Q: What chemical problem does this site on a thioesterase family protein from Amorphus pose for a minibinder?

A: It combines a strand offering backbone hydrogen bonds, nonpolar patches that can be shielded from water, and charged side chains of both signs. A small fold has to match them together.

Q: The target sequence is: MALPELQAPFTSPEMAVEEGWIDYNGHMNVAYYIVLFDRGLDLAFDAIGIGEDYRAREQKSFFTVESHISYLRELTLGDLSVTTTVLVEHDDKRLRTFQEMHHASEGFLAATMETLLLHIDMEARKAIPWGEDVDARIRTAFDLHRDLPRSERIGRSIAIKRKA

The starting binder, 64 residues long, is: VIRRDLRFRLFDEDLDLDEMERHLRRRLETGDPFPGIPERDREVMRFIIRDIFPKRFGPDFLRR

How does it sit, and how are mutants judged?

A: Structures and binding changes alike are computed, with a predicted interface score standing in for laboratory measurement. The binder pairs a strand with the target's V65 to Y71 stretch. Its first helix lies near target R125, and its second runs along target A31 to D42. Each mutant carries replacements in the binder and is compared with the parent, the best design so far.

Q: What happens with I2V and D16G?

A: This mutant is predicted to bind far worse. In the parent, loop residue I2 rests against target Y71 through E74, with a backbone hydrogen bond to L72, while D16 only grazes target R125 and K126. The mutant has no reliable placement, so its contacts cannot explain the drop. Glycine may loosen its loop, and valine offers less surface.

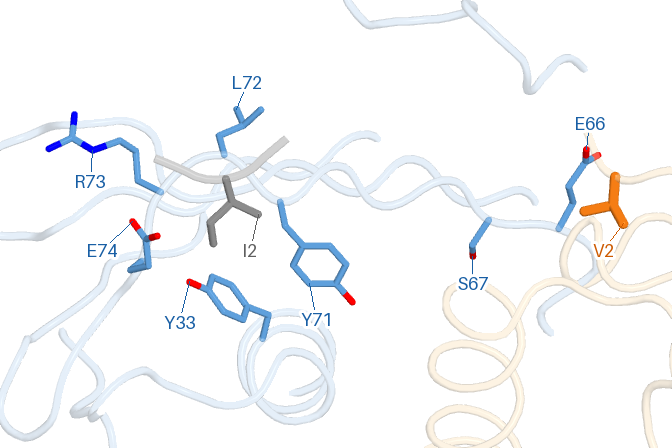
I2V laid onto the parent's pose near target Y71, L72, R73 and E74, with the old side chain gray, the new one orange and target residues blue. Dashes in these pictures mark polar contacts in a single prediction; the discussion ignores those that don't recur across predictions.

Q: And V1N with R64A?

A: Computed binding is about level, so the parent stays. Binder position 1 trades a backbone hydrogen bond to target E74 for a hydrogen bond and packing with R73. A64 gives up the arginine's contact with target R125, removing a close pairing of like charges, while binder R9 ends up near the similarly positive target K161. The chain ends seem tolerant.

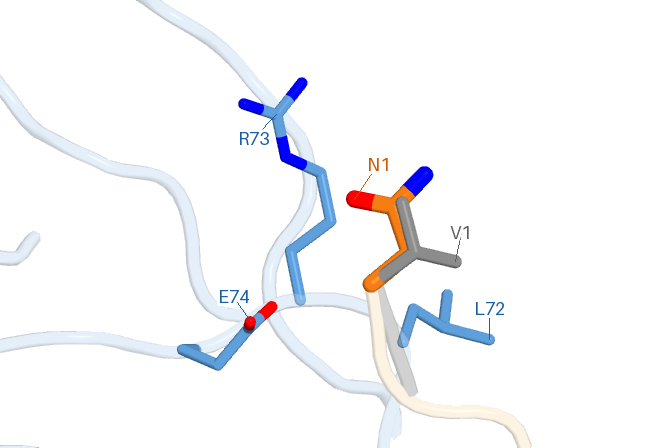
V1N beside target L72, R73 and E74.

Q: How about R7A and R56I?

A: Computed binding goes down sharply, and the binder's position becomes uncertain. In the parent, R7 hydrogen-bonds to target H68 and S157. R56, on the second helix, forms salt bridges with target D38 and D42 and touches L41. Isoleucine cannot pair with those acids, a plausible cost, though the two replacements are not separated.

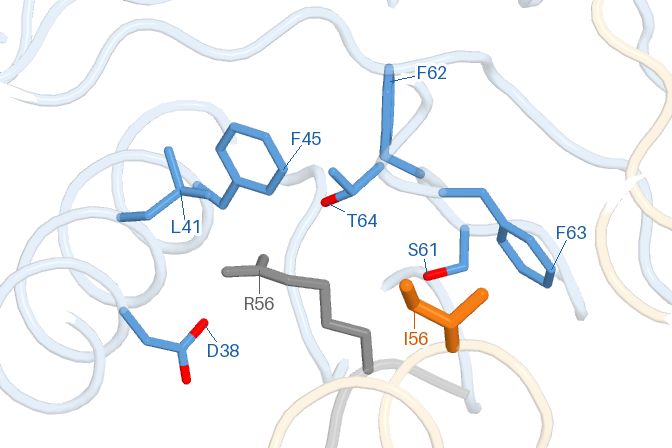
R56I overlaid on the parent's pose, with target D38, L41, S61 and F62.

Q: What do F8Y and R9L do?

A: The mutant is far inferior by the score. In the parent's strand, F8 pairs its backbone with target S67, and R9 makes a salt bridge with target E66. No dependable complex emerges for the mutant. Leucine removes the charge and tyrosine adds a hydroxyl that needs a partner, so either could contribute.

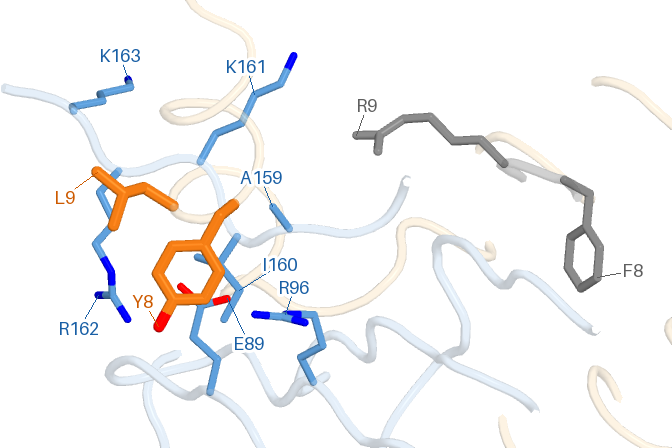
F8Y and R9L superimposed on the parent's pose, with target E89, R96 and A159 through K163.

Q: What about F8W with R64L?

A: It is predicted to bind worse. W8 keeps the backbone bond to target S67 and spreads across T64, V65 and E66, while L64 leaves target R125. Binder F11 gains contact with target V65, but E13 loses its packing there, M20 leaves target I120, and R56 loses its backbone hydrogen bond to target S61. The larger ring may shift the binder's seating.

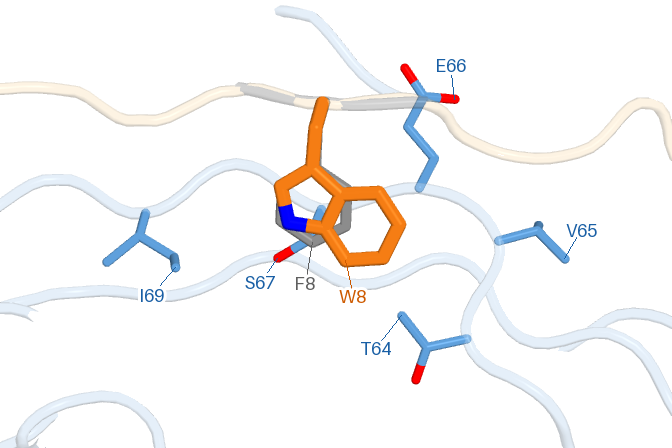
F8W with target T64, V65, E66, S67 and I69.

Q: How do R7H and I52V fare?

A: Computed binding goes up, and this mutant becomes the parent. H7 still lies against target H68, but exchanges the arginine's hydrogen bonds to H68 and S157 for one to E66. On the second helix, V52 keeps touching target D38 and lets go of I34, and elsewhere binder L17 leaves target I120. More compact side chains may fit better here, but neither replacement can take the credit alone.

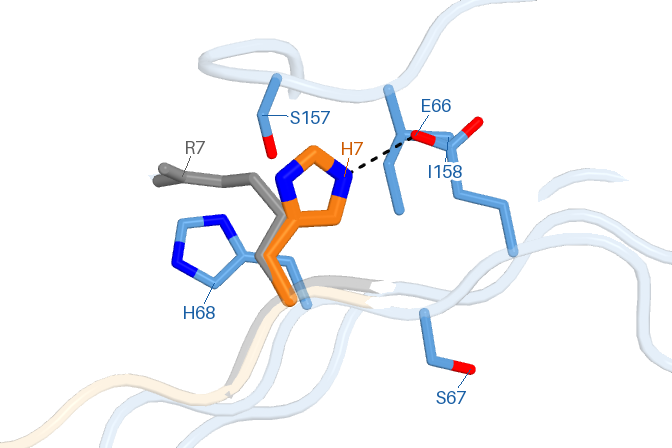
R7H among target E66, S67, H68 and S157.

Q: What comes of E13A and F47L?

A: Predicted binding is far worse. A13 loses the loop's salt bridge to target R94 and its packing on V65, merely brushing L118. The ring of binder F47 covers target A31, Y32 and V35, whereas leucine reaches only A31. Losing a charge pair and a broad nonpolar contact probably outweighs the packing gained by binder L17 and V44.

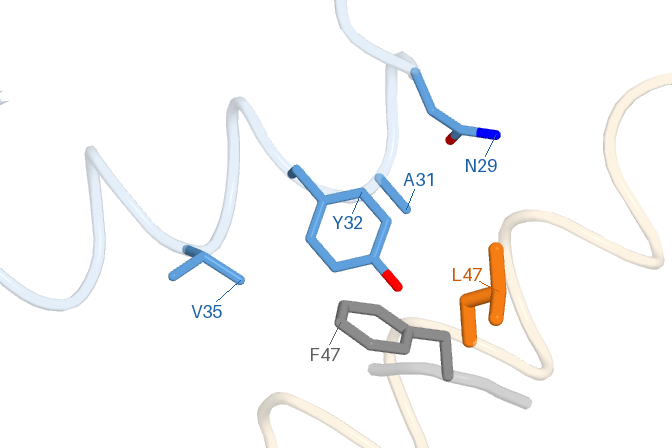
F47L facing target A31, Y32 and V35.

Q: And F47E with F53Y?

A: By the score, this one is inferior. E47 has no lasting contact with the target, as might be expected of a charge facing a nonpolar patch. Y53 leaves target T64 and only skims I34, D38 and M113. Binder I2 also loses its backbone bond to target L72. Added polarity at either helix position could be responsible.

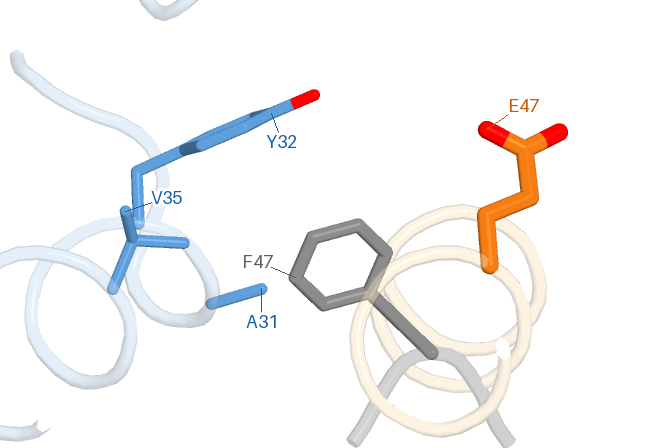
F47E with target A31, Y32 and V35.

Q: What is the result for D5W and F8H?

A: Computed binding falls a long way. The parent's D5 hydrogen-bonds to target H68 and S70, and F8 sits against target S67. The mutant cannot be placed with confidence, so any reason is tentative: tryptophan puts bulk at a polar contact, while histidine makes position 8 less hydrophobic.

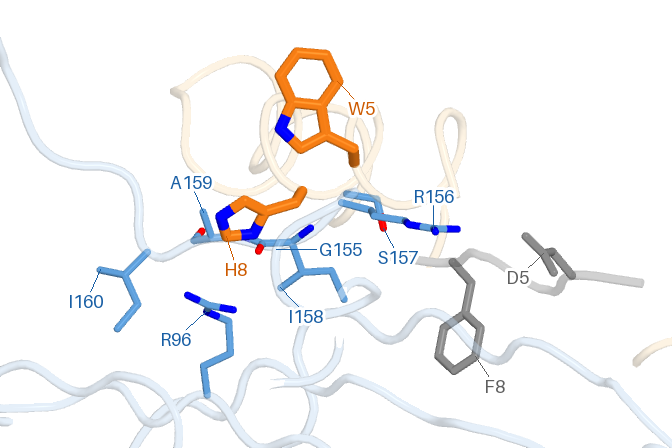
D5W and F8H laid onto the parent's pose, with target R96 and G155 through I160.

Q: What about D18L and M20W, in the first helix?

A: This pair is predicted to bind far worse. L18 still touches target R125 but cannot keep the aspartate's salt bridge. Binder position 20 moves from target I120 to F63, and binder F61 loses its own contact with that ring. Tryptophan may displace a useful neighbor, compounding the lost charge pair.

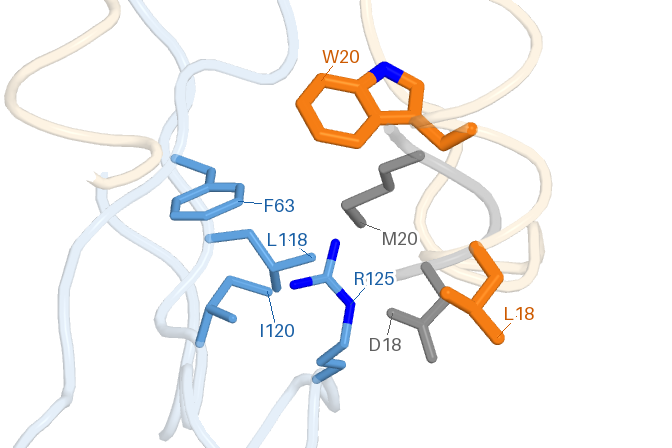
M20W and D18L near target F63, L118, I120 and R125.

Q: How does L6H with F57D compare?

A: It is much inferior by the score. H6 keeps its backbone bond to target I69, but its side chain turns to Y71 and hydrogen-bonds there. D57 bonds to target S61 and touches F62 and F63, putting a carboxylate where the parent has a ring against F63. The new polar contacts apparently do not repay the lost hydrophobic packing.

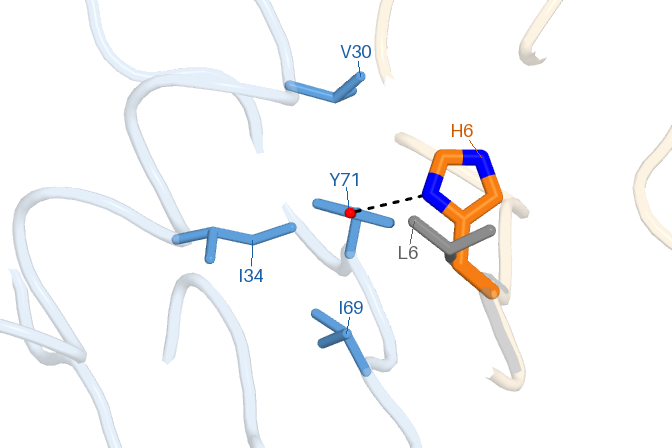
L6H amid target V30, I34, I69 and Y71.

Q: And I2L with F57W?

A: This mutant is predicted to bind better, and both replacements pass into the new parent. L2 touches only target E74, giving up the isoleucine's wider packing and backbone bond to target L72. W57 keeps target F63 under a larger ring. Meanwhile, binder L17 gains target I120 and M122, and D60 gains a backbone hydrogen bond to target R125. Better seating around this patch may explain the gain, though neither replacement is isolated.

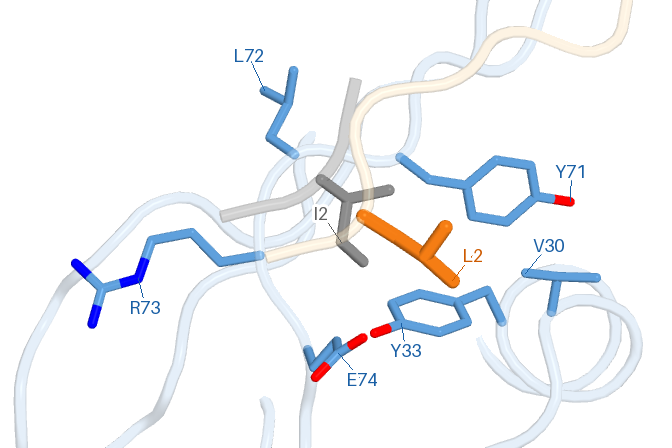
I2L alongside target Y71, L72, R73 and E74.

Q: What do D5E and L6M change?

A: Computed binding barely moves, and the parent is retained. E5 keeps the hydrogen bond to target H68 but not S70. M6 keeps the backbone bond to target I69 without the leucine's packing. Preserved strand pairing and similar side-chain chemistry may be enough.

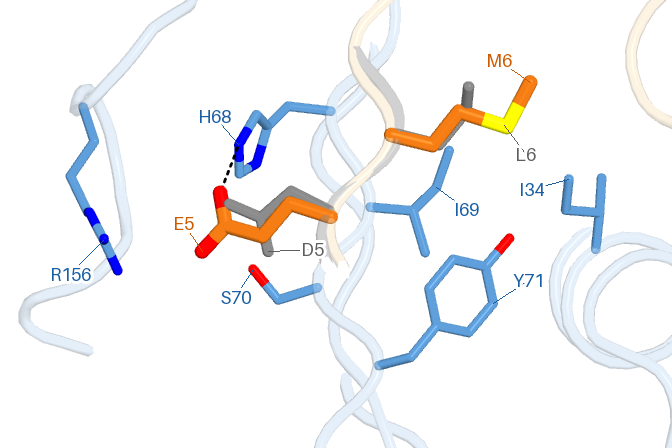
D5E and L6M with target H68, I69, S70 and Y71.

Q: What if D5E comes with V1M?

A: The score is again about equal, so neither is carried forward. M1 rests on target R73 as valine does, and here E5 hydrogen-bonds to both target H68 and S70. Binder K55 adds a salt bridge to target D38 with no evident net benefit. Position 5 seems to accept either acid.

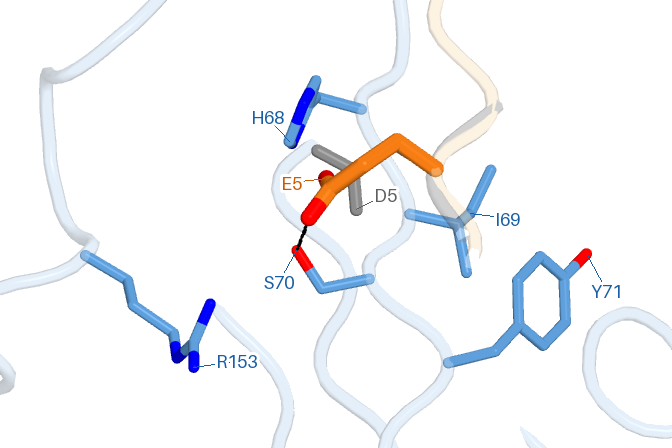
D5E next to target H68, I69 and S70.

Q: How do D51E and V52M turn out?

A: Computed binding goes down steeply. Neither acid at binder position 51 holds a target contact. M52 reaches beyond target D38 to I34 and V35, while binder D60 loses its bond to target R125. The added contacts do not explain the loss, though the longer side chain might wedge the helix out of place.

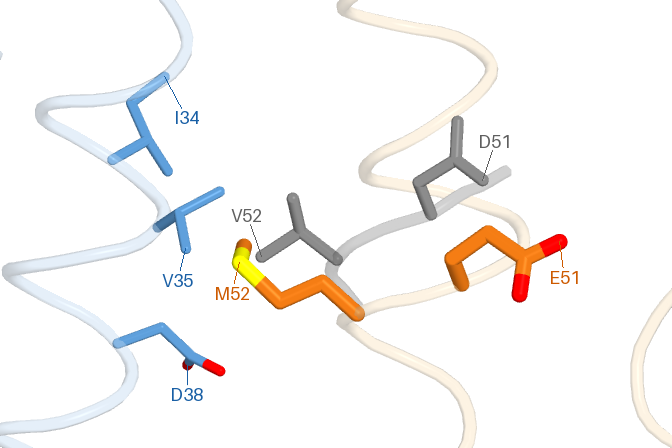
V52M and D51E near target I34, V35 and D38.

Q: And L6M with I48V?

A: The mutant is predicted to bind worse. M6 keeps its backbone bond to target I69 but packs against Y71 instead. V48 still touches target I34, and binder D60 again loses target R125. Since L6M is tolerated alongside D5E, suspicion falls on the smaller valine, although that remains an inference.

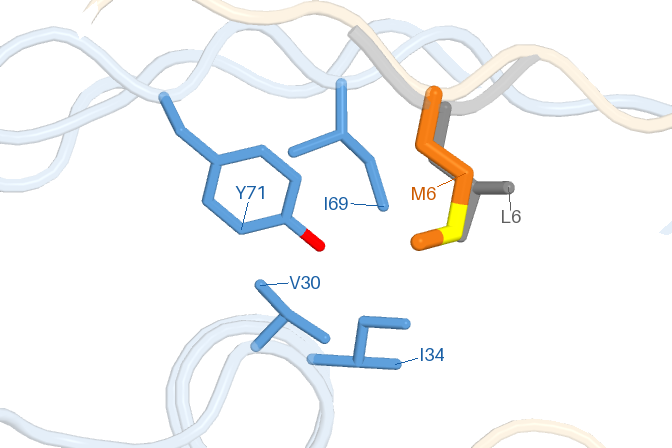
L6M with target V30, I34, I69 and Y71.

Q: Which design is best overall?

A: The one carrying I2L, R7H, I52V and F57W. It is predicted to bind far better than the start, with a confidently modelled interface. Its sequence is: VLRRDLHFRLFDEDLDLDEMERHLRRRLETGDPFPGIPERDREVMRFIIRDVFPKRWGPDFLRR

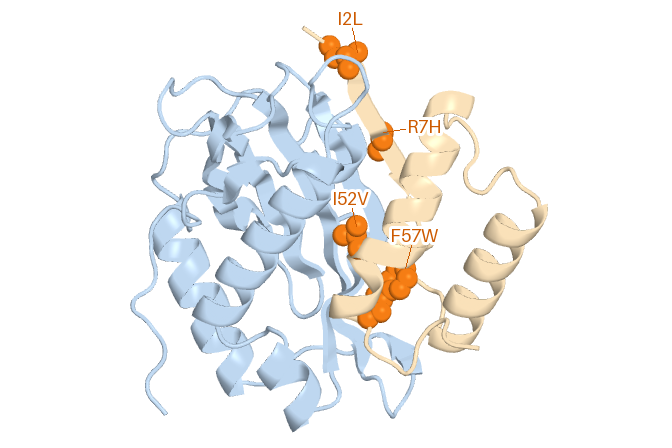
The whole final complex, with the target pale blue, the binder pale orange and the side chains that differ from the start as orange spheres.

Q: What does this target want from a binder?

A: The predictions favor backbone pairing of binder positions 4, 6, 8 and 10 with target Y71, I69, S67 and V65. Along that strand, they favor an acid at 5, leucine or methionine at 6, phenylalanine at 8, and H7 and R9 facing target E66.

Nonpolar contact comes from binder L17 against target F63, I120 and M122, a large aromatic at 57 against target F63, and F47, I48 and a compact V52 along the target helix. Around these, binder E13 pairs with target R94, D18 and E21 with target R125, and K55 and R56 with the target's acidic D38 and D42 patch.

Because replacements come in pairs, individual preferences are tentative. Still, the predictions argue against removing those salt bridges, putting acids at binder positions 47 or 57, shrinking 47 or 48, or placing tryptophan at 5, 8 or 20 or methionine at 52.